Nanobody designs against the Clostridia phosphocarrier protein HPr

Target, phosphocarrier protein HPr from Clostridia: MVTEKITVLNPSGLHARPASNFVQTTGQFKSTVHFSKGGNIYNGKSILSVLSACVKYKDEIELQINGSDENKALDFISAAIKNGLGEEIKG

Starting nanobody, numbered sequentially along the chain: QWQLVESGGGLVQAGGSLRLSCTASGFISFLTAVGWYRQTAGNEREWVAFINIGGNTNYADSVKGRFTISRDNAKNTVYLQMNSLKPEDTAVYYCAAVYRGDPDDSWGQGTPVTVSS

Predicted structure:
């Protein structure tokens, strides 16, 4: 299992569009993808779970990735989040 | 045991409307979120609509403006109102939900919808 803490910098957080892009990205990998926020754990491959997490601008999440391709998945998914999941980000 | 049961599927003409229902065996107020998916033969399930405990909704671009998700806590039911149906909307529709504290989705058995031209 590999983990990384990431601050989400999408101005409206992980709303429908970036949430959909996130799940599309995580779905490319065999590894399980979860993230924690506020003491709760969420399934990064379920758009229902991602949307229900209500991730907002400047919220910190901890990615938790486990499987045969976990290192490749972490690198790709973390980069996708840091690049804004199809949206412009604010620092 | 917690279960989701879909109903309301059937055959409808293009341009018509259909209302799907998803009833939970437990109180739907304990669910973090409920959604609808659909699946055509040979394809993966496609997310369609989302509603959370607070009533916030989200839709896939392909159904936005035509489909409406809603909840009725008194009937312990989530609905998908499908208007202006197209042959491309033909699929098996699944209800899915996320419980508080459980990251994994729970799924219903599916209800088939056929839209004829």
């Amino acid at each position: 299992m590999v983990t990384e803490k990431i601050t989400v910098l999408n101005p409206s957080g992980l709303h429908a569009r970036p949430a959909s892009n996130f799940v599309q990205t995580t779905g490319q990998f065999k590894s399980t993808v979860h993230f924690s926020k506020g003491g709760n754990i969420y399934n990064g491959k379920s758009i229902l779970s991602v949307l229900s997490a209500c991730v907002k601008y400047k919220d910190e999440i901890e990615l938790q990735i486990n499987g045969s391709d976990e290192n490749k998945a972490l690198d790709f998914i973390s980069a996708a989040i840091k690049n804004g999941l199809g949206e412009e980000i604010k620092g | 045991q917690w279960q989701l049961v879909e109903s309301g599927g059937g055959l409808v003409q293009a341009g018509g409307s259909l209302r799907l229902s998803c009833t939970a065996s437990g109180f739907i107020s304990f669910l973090t979120a409920v959604g609808w998916y659909r699946q055509t033969a040979g394809n993966e399930r496609e997310w369609v609509a989302f509603i959370n405990i607070g009533g916030n909704t989200n839709y896939a671009d392909s159904v936005k403006g035509r489909f409406t998700i809603s909840r009725d806590n008194a009937k312990n039911t989530v609905y998908l109102q499908m208007n202006s149906l197209k042959p491309e909307d033909t699929a098996v529709y699944y209800c899915a939900a996320v419980y508080r504290g459980d990251p994994d989705d729970s799924w219903g058995q599916g209800t088939p919808v056929t839209v004829s031209s």

All structures and binding outcomes here were computed, and none was measured.

1. The first design combined V34L in CDR1 with A97T in CDR3, where both original residues only grazed target L48. Compared with the starting design, the variant was predicted to bind far more weakly. It could not be placed on the target with confidence. Larger side chains may have crowded the nanobody's own packing near target L48, though neither replacement could be blamed separately.

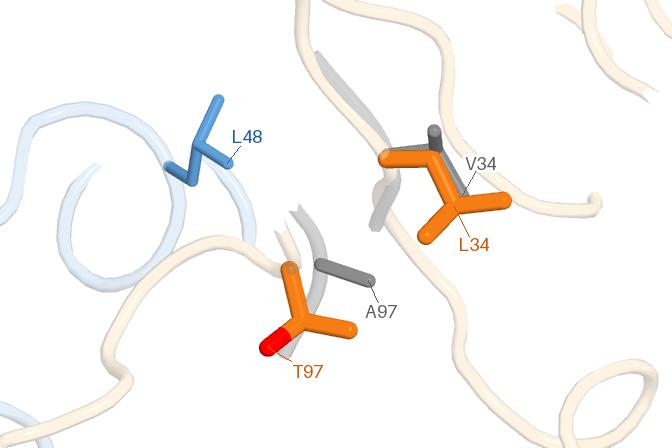
V34L and A97T near target L48, with the variant laid onto the earlier design's pose, old side chains in gray, new ones in orange and the target in blue. Only one of the repeated predictions is pictured each time, with dashes for its possible hydrogen bonds; a bond that most other predictions lack is treated as absent in the text.

2. A96R put a long, charged side chain in place of a CDR3 alanine that brushed target L48. Placed in the running best, still the starting design, it shifted predicted binding sharply for the worse. No reliable pose emerged. Arginine probably found neither room nor a partner for its charge so near the target's nonpolar leucine.

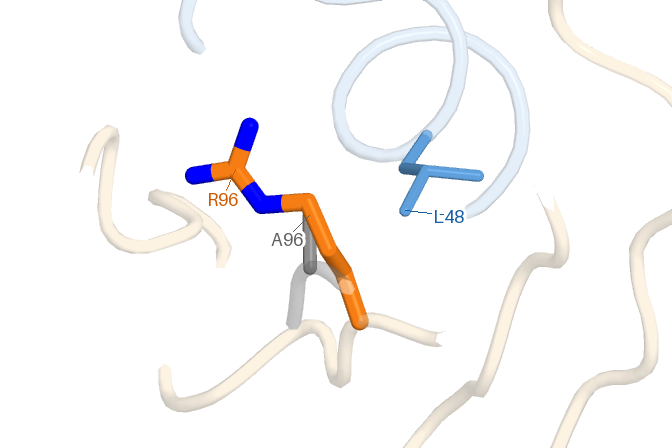
A96R, shown with target L48.

3. D104E lengthened a CDR3 aspartate that had only faint contact with H34 and N43 on the target's strands. With D104E, the predicted affinity for the target rose, and this design became the running best. The glutamate formed hydrogen bonds to both target residues. Its extra methylene likely brought the carboxylate within reach of the histidine and asparagine while keeping the same charge.

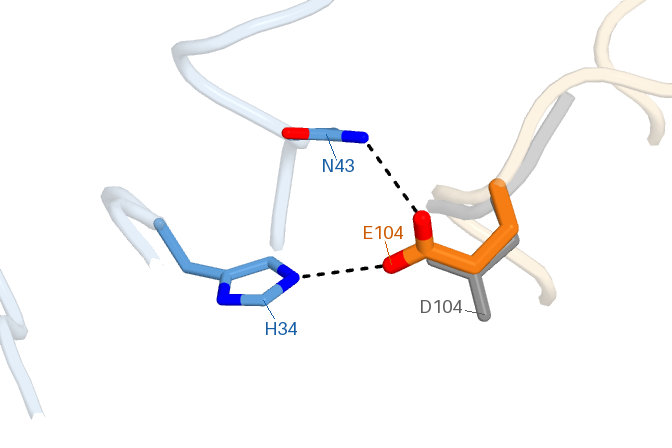
D104E, shown with target H34 and N43.

4. I53R in CDR2 and G101P in CDR3 replaced two residues that had no lasting contact with the target. Against the running best, the pair was predicted to make a far better binder, and both were carried forward with D104E. R53 made no persistent contact either, and P101 only skimmed target I41. Elsewhere, binder R100 settled against target N40, binder P103 lost its packing with target N43, and binder K64 came near the like charge of target R17. Proline may have stiffened CDR3 in a useful shape, and arginine may have suited an exposed position, but the gain could not be assigned to either alone.

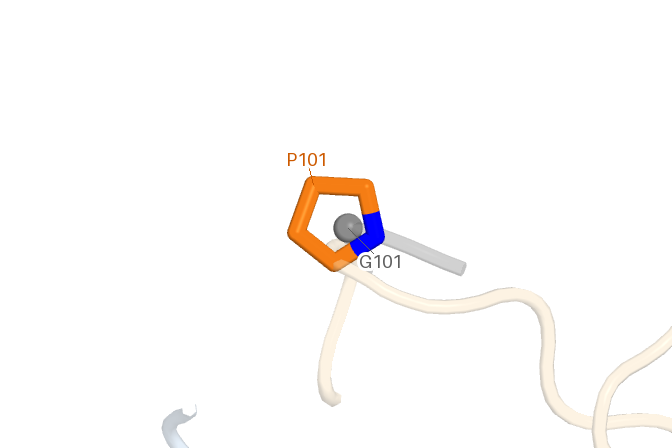
G101P, with no target residue near enough to be drawn.

5. G35V in CDR1 was paired with F50T in CDR2. The glycine had lain just within reach of target L48, while the phenylalanine had rested against target L48, L51 and S52. With both replacements, engagement with the target was expected to be severely impaired. The variant had no dependable pose. Threonine could hardly cover the helical surface as an aromatic ring did, and valine added bulk where there had been no side chain, so either might have been responsible.

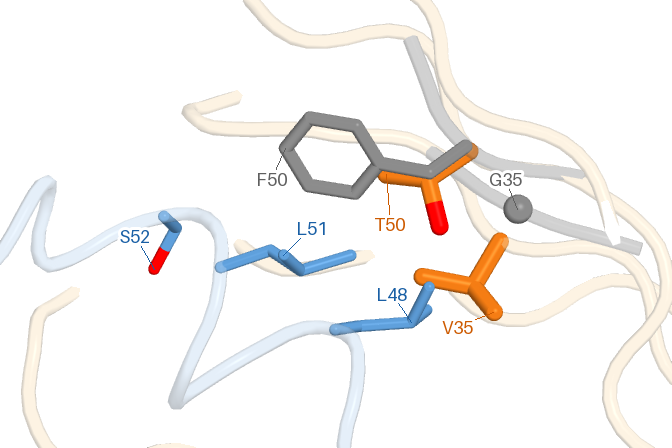
F50T and G35V laid onto the earlier design's pose, with target L48, L51 and S52.

6. V98L lengthened a CDR3 side chain that had packed against target L48 and S49. Set beside the running best, the V98L variant bound more weakly in the prediction. Leucine kept the contact with target S49 but lost the one with L48. Since both side chains are nonpolar, shape was the likely cause, with the short, beta-branched valine fitting this spot more closely.

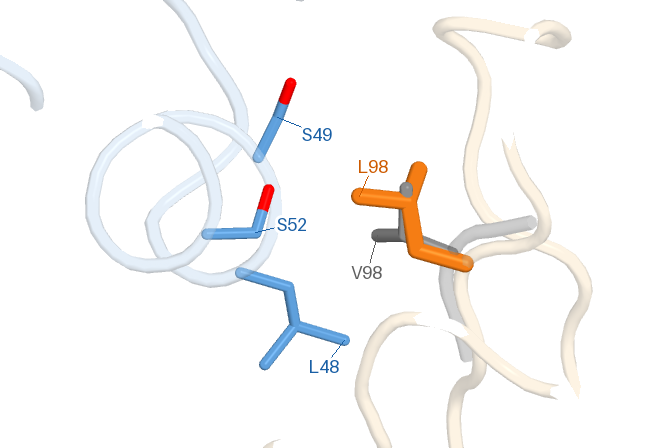
V98L, shown with target L48, S49 and S52.

7. D105Q exchanged the CDR3 aspartate that hydrogen-bonded to S46, in a target loop, for a longer, neutral amide. In the running best, it moved computed binding in an unfavorable direction. Glutamine kept the hydrogen bond and also lay against target S46 and L48, while binder P103 regained target N43. The added contacts did not explain the decline. A short, charged carboxylate may simply have been the better partner for the serine.

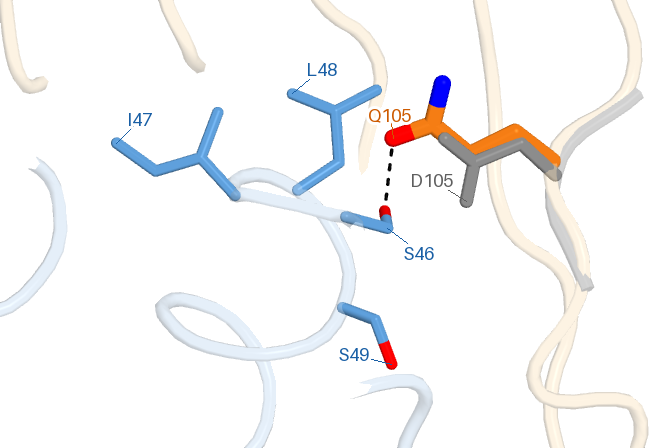
D105Q, shown with target S46, I47, L48 and S49.

8. R100Y replaced the CDR3 arginine that leaned on target N40. With R100Y, the modelled affinity fell. Tyrosine still packed against target N40 and added a hydrogen bond to it, so the contacts gave no clear reason for the loss. Arginine's charge or flexibility may have been worth more than the new bond.

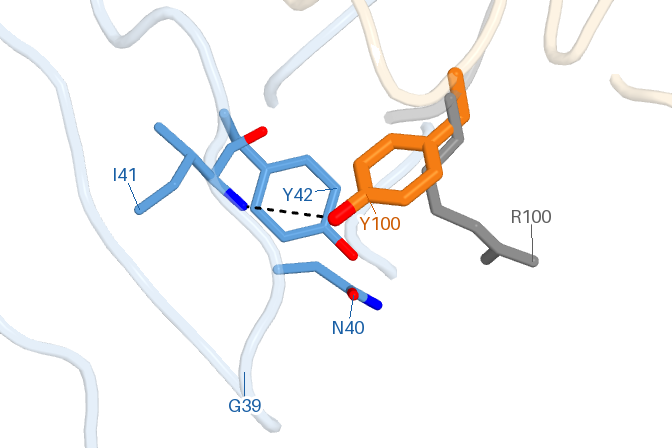
R100Y, shown with target G39, N40, I41 and Y42.

9. A97W and P101F brought two aromatic side chains into CDR3, where the alanine had grazed target L48 and the proline target I41. Against the running best, they were predicted to leave a much poorer binder. W97 still only brushed target L48, and F101 held no stable contact. Binder R100 lost target N40, and binder K64 moved away from target R17. The added bulk or the missing proline may have reshaped the loop, but the two effects were not separated.

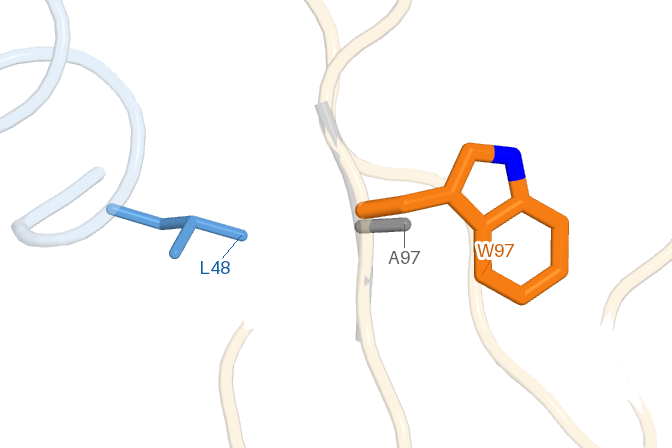
A97W, shown with target L48.

10. A33M in CDR1 came with D105A in CDR3. The alanine had lightly touched target S52, and the aspartate had hydrogen-bonded to target S46. A binder taking on both was expected to engage the target far less well. No trustworthy pose was found. Alanine at position 105 could offer no side-chain hydrogen bond, and methionine may have crowded the target helix, but the share of each was unknown.

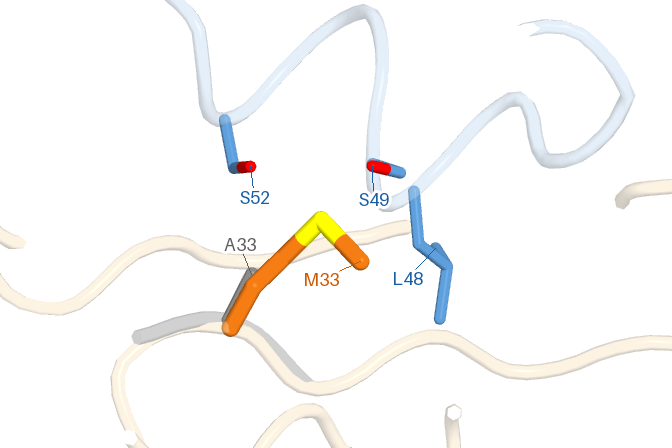
A33M laid onto the earlier design's pose, with target L48, S49 and S52.

11. F50L in CDR2 and A96G in CDR3 each made a residue smaller. The phenylalanine had covered target L48, L51 and S52, while the alanine had scarcely met L48. Relative to the running best, the variant was computed to bind much more weakly. L50 held target L48 and L51 but lost S52, and G96 remained marginal. Binder W47 gained packing with target A16, and binder P103 with target N43. Leucine may have been too small to stand in for the ring, or glycine may have loosened the base of CDR3.

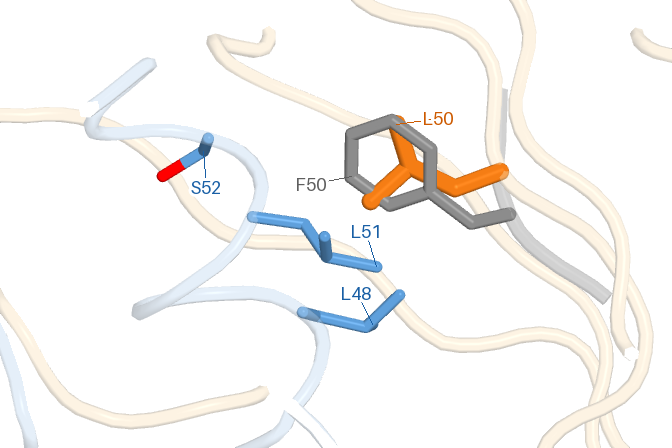
F50L, shown with target L48, L51 and S52.

12. V98K and P101S changed the CDR3 valine that sat against target L48 and S49 and the proline that skimmed target I41. Introduced into the running best, they made predicted binding far less favorable. K98 lay against target Y42 and S49 but not L48, and S101 had no lasting contact. Binder R100 lost target N40 and binder P103 lost target H34, although binder D105 picked up target L48. A long, charged side chain beside the leucine, a more flexible loop, or both could have accounted for this.

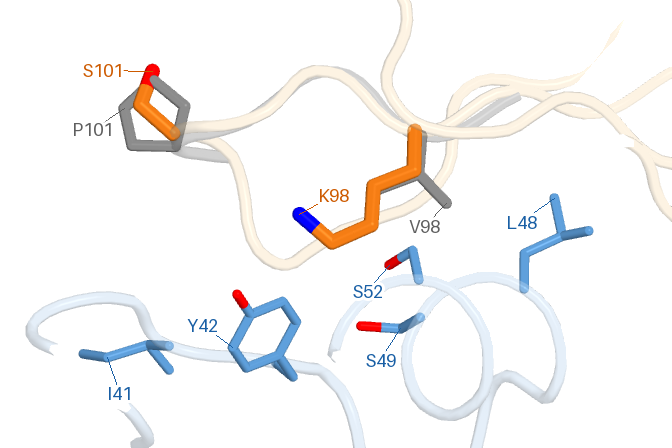
V98K and P101S, shown with target I41, Y42, L48, S49 and S52.

13. T32M replaced a CDR1 threonine that, in the running best, only just reached target S52. With T32M, the predicted affinity dropped. Methionine found no regular partner on the target, while binder D105 came against target L48 and binder K64 left the vicinity of target R17. These shifts explained little, though a small polar residue may have suited this edge of the interface better than a long nonpolar one.

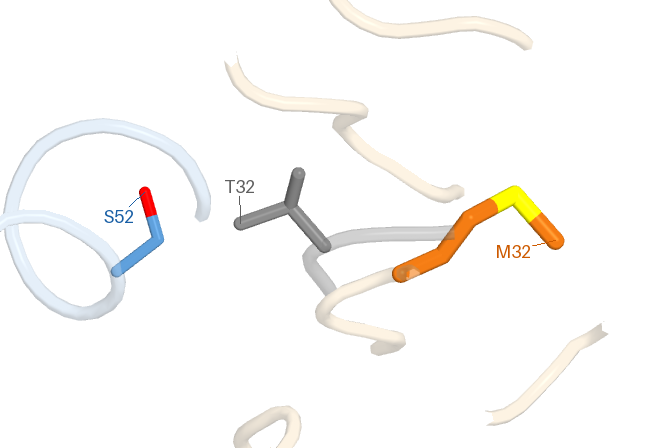
T32M, shown with target S52.

14. T32Q and A33L enlarged neighboring CDR1 residues, both of which had been in slight contact with target S52. Against the running best, the result was predicted to be a far poorer binder. Its position on the target could not be established. CDR1 probably had little spare room beside the target helix, although the paired change did not show which side chain mattered more.

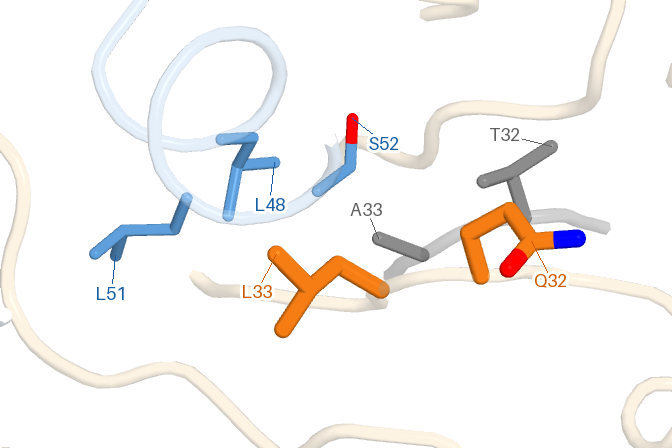
A33L and T32Q, shown with target L48, L51 and S52.

15. P103R and D105L altered the CDR3 proline that rested on target H34, I41 and Y42 and the aspartate bonded to target S46. With these replacements, the binder's engagement was expected to be greatly impaired. No convincing pose remained. The design gave up both a compact, rigid ring against the target's strands and a polar partner for the serine, and either loss could have unsettled CDR3.

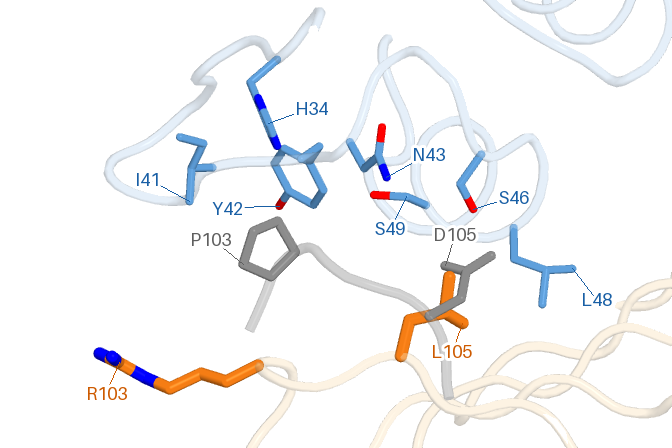
P103R and D105L laid onto the earlier design's pose, with target H34, I41, Y42, N43, S46, L48 and S49.

16. V98Y put an aromatic ring in place of the CDR3 valine that contacted target L48 and S49. Compared with the running best, the V98Y variant was predicted to bind far more weakly. Tyrosine kept both contacts and also reached target Y42 and S52, so touching more of the target did not mean a better fit. Taken with the leucine and lysine designs, this suggested that position 98 had little tolerance for side chains larger than valine.

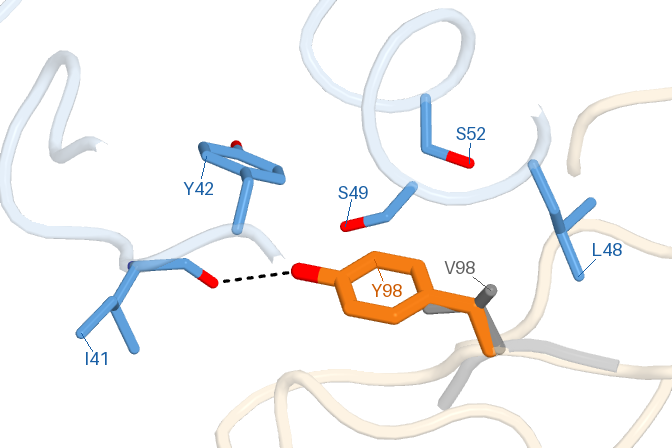
V98Y, shown with target I41, Y42, L48, S49 and S52.

The best design overall was design 4, which carried I53R, G101P and D104E. It was predicted to bind far better than the start, and its interface was modelled with moderate confidence.

Final sequence: QWQLVESGGGLVQAGGSLRLSCTASGFISFLTAVGWYRQTAGNEREWVAFINRGGNTNYADSVKGRFTISRDNAKNTVYLQMNSLKPEDTAVYYCAAVYRPDPEDSWGQGTPVTVSS

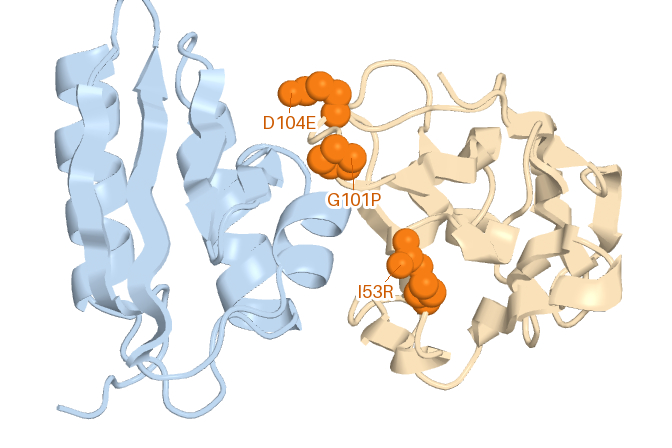
The whole final complex, with the target in pale blue, the binder in pale orange and the side chains that differ from the start as orange spheres.

The predictions favored a binder that covered the target's helical patch of I47, L48, S49, L51 and S52 with closely fitting, largely nonpolar side chains, notably an aromatic F50 and a compact V98. Binder Y37 and W47 completed that cover, binder N58 lay against target A16 and L51, and binder D61 formed a salt bridge with target R17, though these four were never varied.

Along the target's strands and adjoining loop, the predictions favored a CDR3 with R100 against target N40, P103 against target H34, I41 and Y42, and acids of the appropriate length: E104 to reach target H34 and N43, and D105 for target S46. Binder R53 and P101 were favored as a pair despite making little direct contact. The designs that fared worse added bulk at binder positions 32 to 35 or 96 to 98, or gave up the F50 ring, either CDR3 proline, or the charged residue at 100 or 105. Many of those changes came only in pairs, so the clearest replacements to avoid were those tested alone: T32M, A96R, V98L, V98Y, R100Y and D105Q.